Designing a minibinder for a Chlorobium ferredoxin

The starting design is an 80-residue minibinder that sets three helices against a putative 4Fe-4S ferredoxin from Chlorobium. All structures and binding outcomes here come from computation, and none is measured.

Target sequence: MSSATTNTSNSTNTPRKRKRLLAPREEIPWFPTLDLLVCNGCADCIVYCKPGVFELDEKKGVKRPKVKITNPFKCLVLCTRCVPICTSGAIKLPNPKDFEHFVEEYEE

Starting binder: GENLFEMIRQEYLRMKRFFREQMEDDPFEEEQMMQMFAAEGPDGYREYRRYRRDRRRMMRDLFRRVFRRRVRRIIRRALN

This is the structural model for those sequences.
Amino acid sequence: MSSATTNTSNSTNTPRKRKRLLAPREEIPWFPTLDLLVCNGCADCIVYCKPGVFELDEKKGVKRPKVKITNPFKCLVLCTRCVPICTSGAIKLPNPKDFEHFVEEYEE
Amino acid sequence: GENLFEMIRQEYLRMKRFFREQMEDDPFEEEQMMQMFAAEGPDGYREYRRYRRDRRRMMRDLFRRVFRRRVRRIIRRALN
Repeated sequence: MSSATTNTSNSTNTPRKRKRLLAPREEIPWFPTLDLLVCNGCADCIVYCKPGVFELDEKKGVKRPKVKITNPFKCLVLCTRCVPICTSGAIKLPNPKDFEHFVEEYEE
Repeated sequence: GENLFEMIRQEYLRMKRFFREQMEDDPFEEEQMMQMFAAEGPDGYREYRRYRRDRRRMMRDLFRRVFRRRVRRIIRRALN
């Protein structure tokens, strides 16, 4: 293998850097919190978040239900994209720097 | 007035940049999402492909809704 494959063992392609989780998703406490006093029920976060972290909290007699976090562990680790979508400012996420130890960068 | 127009213009430029950024692929997010869809059942890969096909239109519709809401807030505050 060594002599005929010197160029294959030393690929000149620069692989893209990739990321992976170092723990099962359910062991990583990355998910949003929602301030119900601030939430106005516009539901933009529900429309945006394809994984389905948020749902409407429909209750009898309530004309404009607020949002609830039904599936916190469907939140993608290190994703904060819903924060700027929430115009009322009700959504907060942890600091990504506190979660870097759950993520490994490697070359593919 | 001029101040109101400039506030709305700056909001549009910020939201336009936001929309462009949301359309940029993040391989880490996409891999996590693909694994999540696959775990939800035998049709998970098909659901992921549908999401990928429709993503641009869905984000444009969301951009329009968010922008309209932010503009209404800007106007409301200016009239108070």

On binder helix 1, F18 rests against target P84 and I85, while Q22 hydrogen-bonds to target Y48 and R81. Helix 2 places F28 against target K19, R20, L21, L78 and V103, then runs past target L76, V77, P51 and K74. Helix 3 lays L62 against target D44, V47, Y48 and I85, and its arginines reach target D44 and the backbone of P84 and T87. Mutations always refer to the binder, and each mutant is compared with the parent sequence, the best design so far.

We begin with Q22E+Q32V. Q22 bonds to target Y48 and R81, and Q32 lies against target L76 and V77, bonding to the V77 backbone. The mutant ranks lower. The binder shifts, and although E22 forms salt bridges with target K50 and R81, V32 makes no lasting contact. Valine is short and has no side-chain hydrogen bond to offer, which may outweigh the new charge pairs.

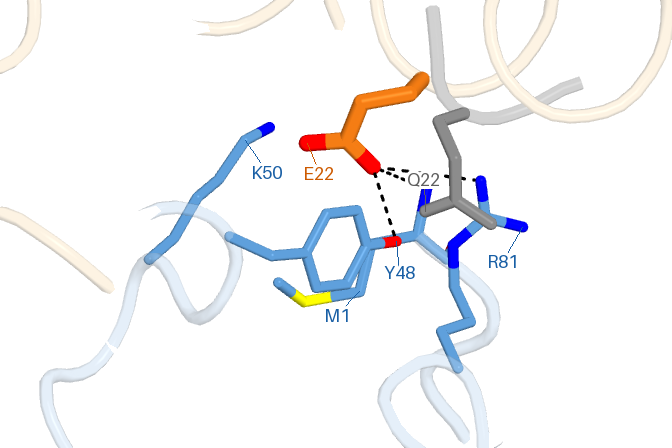
Q22E near target M1, Y48, K50 and R81, with the old side chain in gray, the new one in orange and target residues in blue. Here and below, any dashes link polar atoms that lie close in one sampled model; the description keeps to bonds found in a majority of the models.

F37M+E40F replaces a phenylalanine lying against target K50 and a glutamate paired with target K74. The predicted effect is negative. Both new side chains only graze those lysines, so two interactions seem to be given up for little in return.

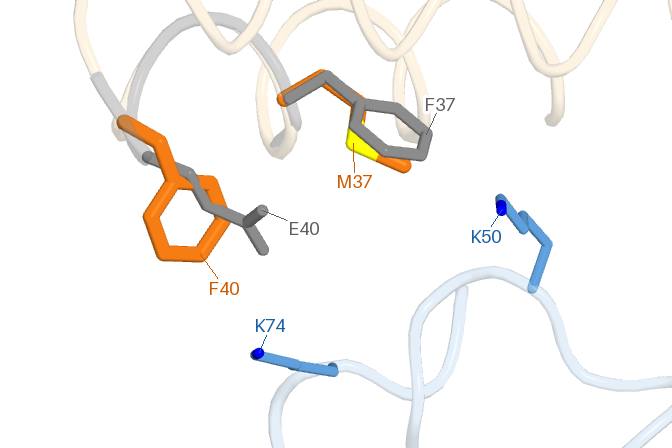
F37M+E40F with target K50 and K74.

M36H changes a methionine that touches target P51 and K74, and it is predicted to be neutral. Histidine stays against K74 and bonds to its backbone but leaves P51, plausibly an even trade. The starting design remains the parent sequence.

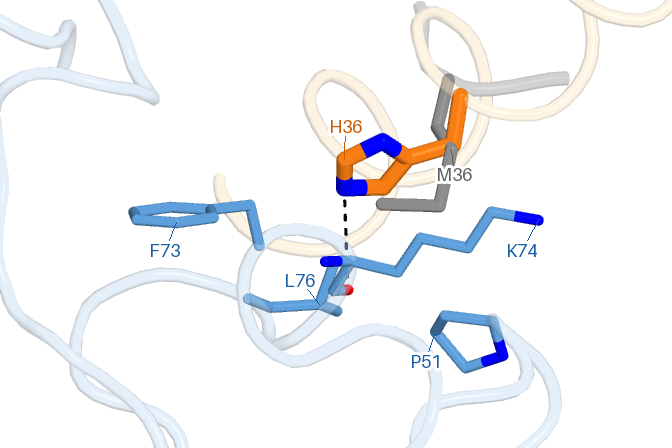
M36H beside target P51, F73, K74 and L76.

Q32Y+R70K alters two residues that bond to the target backbone, Q32 at V77 and R70 at P84. This mutant ranks far lower. The model cannot place it reliably, so there are no new contacts to interpret. Tyrosine may be too bulky for the site, or lysine a poor substitute for arginine's forked group of hydrogen-bond donors.

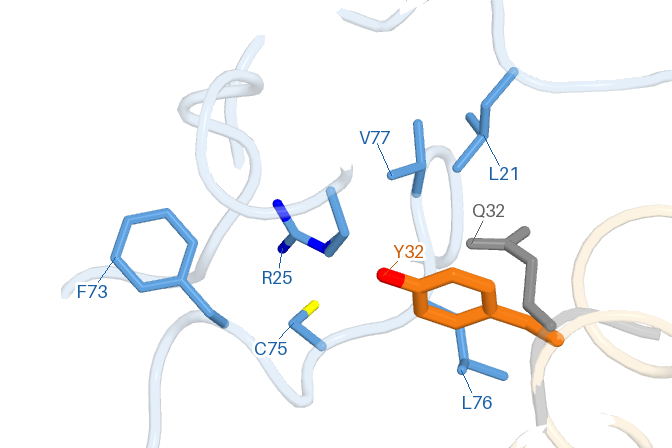
Q32Y, laid onto the parent's pose, among target L21, R25, F73, C75, L76 and V77.

F18M exchanges the ring resting on target P84 and I85 for a flexible chain. The mutant is predicted to bind more tightly and becomes the parent sequence. M18 keeps the P84 contact, while binder Q22 gains a bond to the target R81 backbone, E29 reaches target C79 and M33 reaches target P51. A slimmer hydrophobic residue probably lets these neighbors settle against the surface.

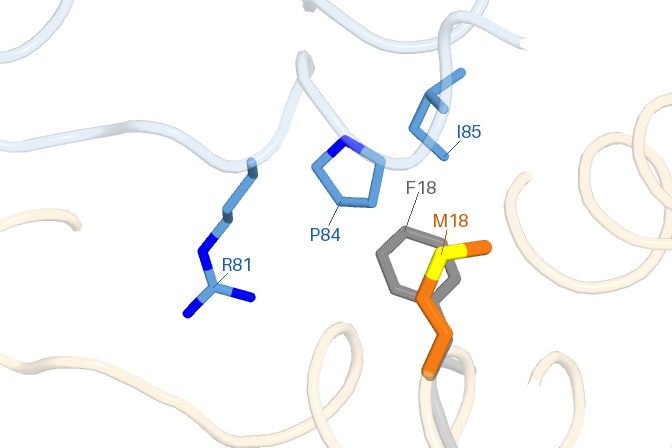
F18M next to target R81, P84 and I85.

M18R+E40Q changes that methionine on target P84, together with the glutamate paired with target K74. It is predicted to be deleterious. R18 hardly reaches P84, and Q40 has no stable partner. A charged side chain seems ill suited to the nonpolar proline, although the lost salt bridge could also contribute.

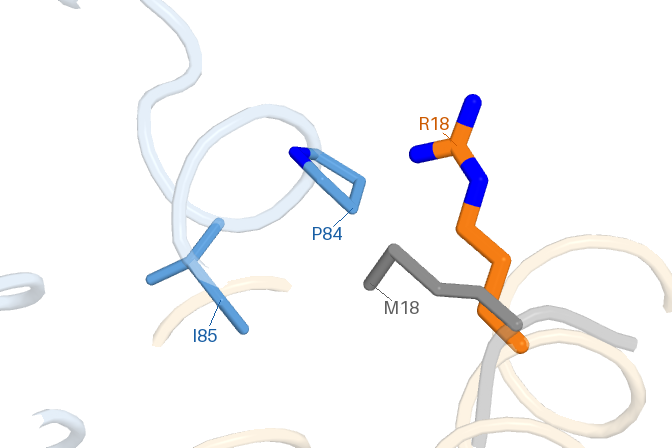
M18R with target P84 and I85.

M36H+E40Q combines two mutations already seen, replacing the methionine against target P51 and K74 and the glutamate paired with K74. It ranks higher, and both mutations join M18 in the parent sequence. H36 rests on P51, and Q40 again has no lasting contact. On helix 3, binder M58 meets target K50, while R70 and R73 engage target T87 more fully. The gain may come from this reseating, but neither mutation can take the credit alone, since M36H was neutral in the earlier background. Evidently the K74 salt bridge is dispensable here.

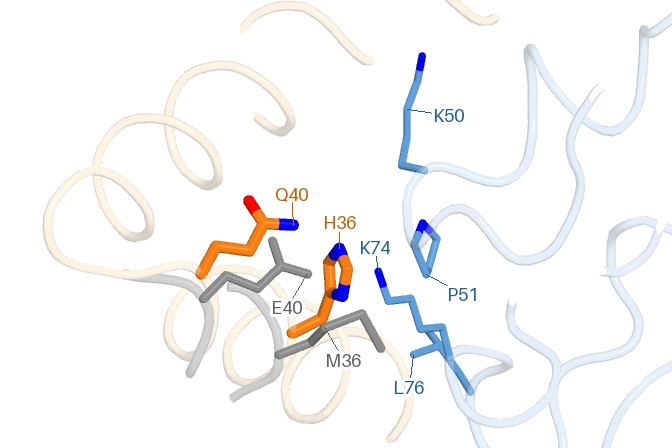
M36H+E40Q near target K50, P51, K74 and L76.

In L62M+R65A, the leucine touches target D44, V47, Y48 and I85, and the arginine pairs with D44 and bonds to the target C42 backbone. The predicted effect is strongly negative. M62 retains only V47 and Y48, A65 makes no lasting contact, and binder R70 and R73 lose their backbone bonds to target P84 and T87. Losing both packing and a charge pair probably loosens this whole stretch of helix 3.

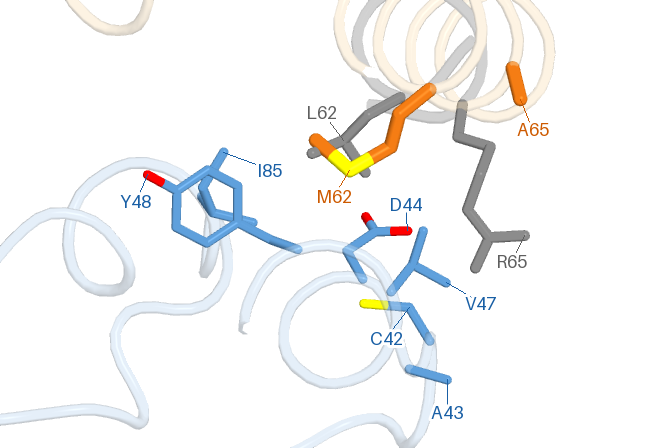
L62M+R65A with target C42, A43, D44, V47, Y48 and I85.

R69Y replaces another arginine paired with target D44, one that also lies against target C42 and T87. The mutant is predicted to bind much more weakly. Y69 bonds to the target G41 backbone and touches target A43, L56 and P65, but in a shifted pose that takes binder M18 away from target P84. Tyrosine cannot supply the positive charge, which suggests that R69 helps hold the binder in register.

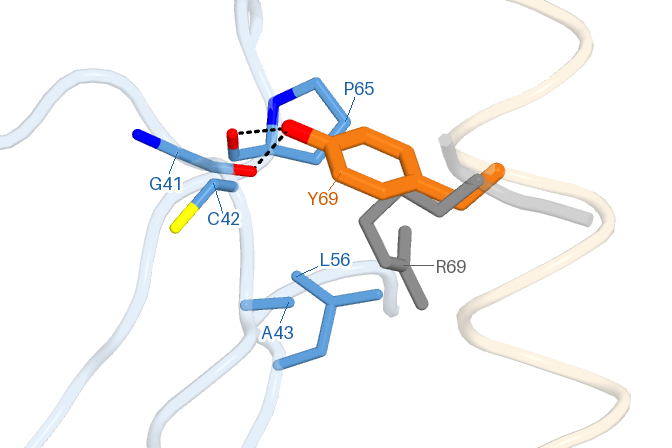
R69Y among target G41, C42, A43, L56 and P65, with the parent binder laid onto the new pose.

R55D+R73Q changes an arginine close to the like charge of target R81 and another that lies against target T87 and bonds to its backbone. It ranks far lower. D55 finds no partner, and Q73 keeps the bond but loses the packing. The binder moves, and its Q22 gives up contacts with R81. Relieving an apparent repulsion brings no net benefit here, though either mutation could cause the shift.

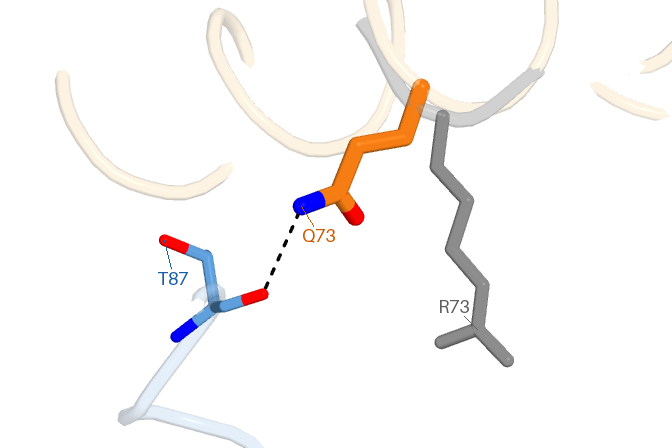
R73Q at target T87, with the parent binder laid onto the new pose.

Next is F28L+R70K. F28 sits against target K19, R20, L21, L78 and V103, while R70 bonds to target T87 and the backbone of P84 and I85. The pair is predicted to be deleterious. L28 touches the same residues as phenylalanine, but K70 loses the hydrogen bonds and merely leans on T87. Both mutants containing R70K fare worse, consistent with a need for arginine, although the smaller leucine may also cover its patch less well.

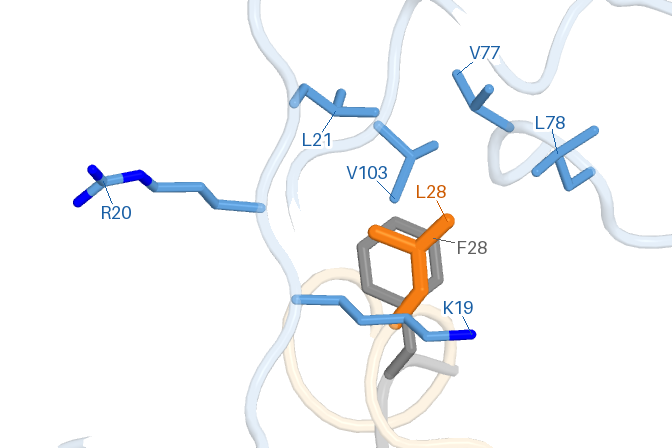
F28L against target K19, R20, L21, V77, L78 and V103.

Q22M replaces the glutamine whose amide bonds to target Y48 and the R81 backbone. This mutant ranks lower. Methionine lies against target Y48, R81 and I85 and keeps its own backbone bond to R81, but the side-chain bonds disappear. Nonpolar contact apparently does not make up for them.

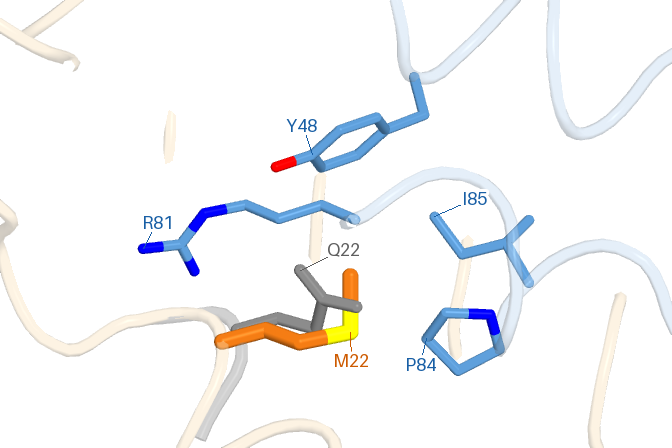
Q22M among target Y48, R81, P84 and I85.

E29Y+Y51F changes a glutamate that touches target C79 and pairs with R81, and a tyrosine resting on target K50. The predicted effect is negative. F51 preserves the K50 contact, and Y29 spreads over target L76, C79 and R81. Its lost salt bridge is a likely cost, even though binder D26 now pairs with R81.

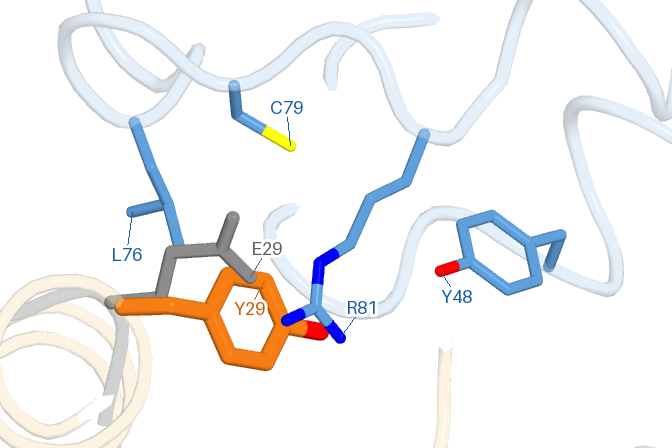
E29Y beside target Y48, L76, C79 and R81.

In E21G+M59F, the glutamate only brushes target R81, and the methionine lies against target Y48. Binding is predicted to be weaker. The new residues make much the same contacts, which leaves the result unexplained. Glycine may destabilize helix 1, as it often does in helices.

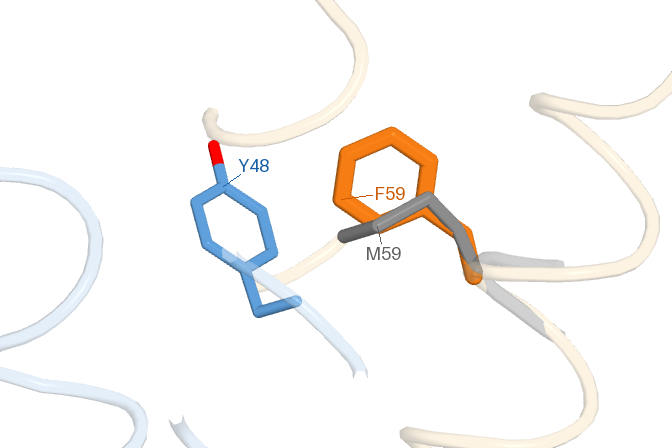
M59F with target Y48.

E29L returns to the glutamate at target C79 and R81, this time alone. It is predicted to be deleterious. Leucine touches both residues but cannot form the salt bridge, and binder Q22 loses its backbone bond to R81. Together with the tyrosine mutant, this points to the negative charge as the useful feature at position 29.

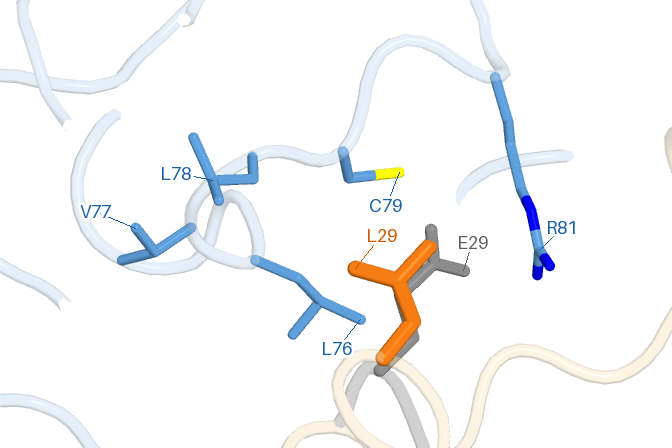
E29L near target L76, V77, L78, C79 and R81.

E24W+H36Y changes a loop residue whose backbone bonds to target R81, and the histidine on target P51. The mutant ranks far lower. W24 keeps the backbone bond, while Y36 touches target K74 in place of P51, and binder R70 and R73 lose bonds to target T87. The larger rings may disturb how the binder sits, and a negative charge near R81 is also gone.

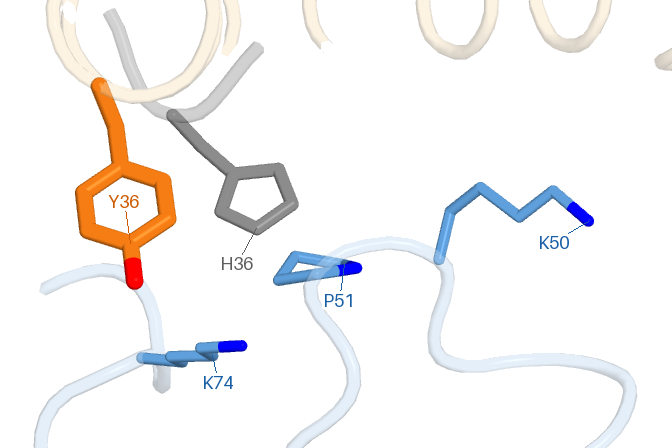
H36Y with target K50, P51 and K74.

D25P+D54E alters a loop aspartate that scarcely meets target R81 and a helix 3 aspartate with no regular target contact. The predicted effect is negative. Neither replacement gains a partner, and binder R70 and R73 lose hydrogen bonds at target P84 and T87. Local contacts do not account for this, though proline might restrict the loop between helices 1 and 2.

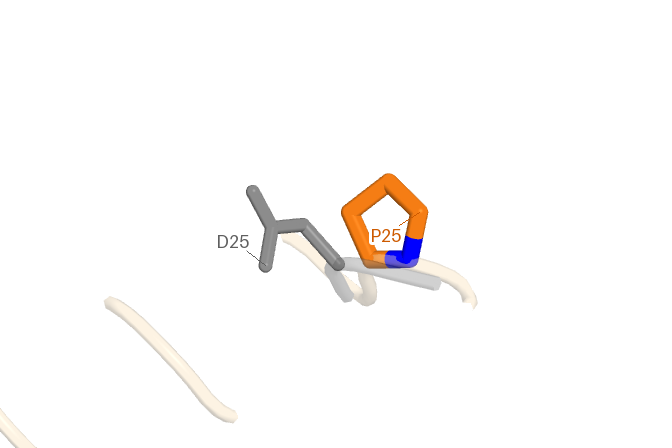
D25P, with no target residue close enough to be drawn.

The best design overall carries F18M+M36H+E40Q. It ranks far higher than the start, and its interface is predicted with confidence, with M18 touching both target P84 and I85.

Final binder: GENLFEMIRQEYLRMKRMFREQMEDDPFEEEQMMQHFAAQGPDGYREYRRYRRDRRRMMRDLFRRVFRRRVRRIIRRALN

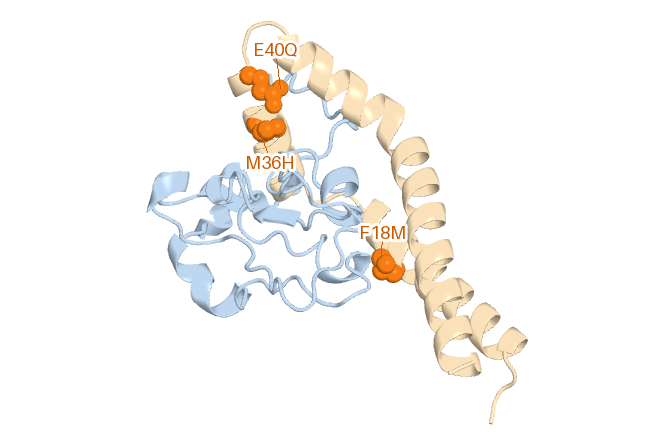
The final complex, with the target in pale blue, the binder in pale orange and side chains that differ from the start as orange spheres.

For this target, the predictions favor polar anchors set among modestly sized hydrophobic residues. Around target R81, they favor a glutamine at binder position 22 and a negative charge at 29. Along helix 3, they favor arginines at 65 and 69 for target D44, and at 70 and 73 for the backbone around target P84 and T87. Methionine suits position 18 on target P84, and histidine at 36 works well together with glutamine at 40. Binder F28 and L62 cover the main nonpolar patches, and Q32 bonds to the target V77 backbone. The evidence is most direct at positions 18, 22, 29 and 69, where single mutations isolate an effect; the other preferences rest largely on paired mutations.

The predictions argue against trading the anchoring hydrogen bonds and salt bridges for nonpolar contact, and against shortening or neutralizing the interface arginines. They also suggest caution with a charge at position 18, tyrosine at 32 or 36, and glycine or proline near the first loop.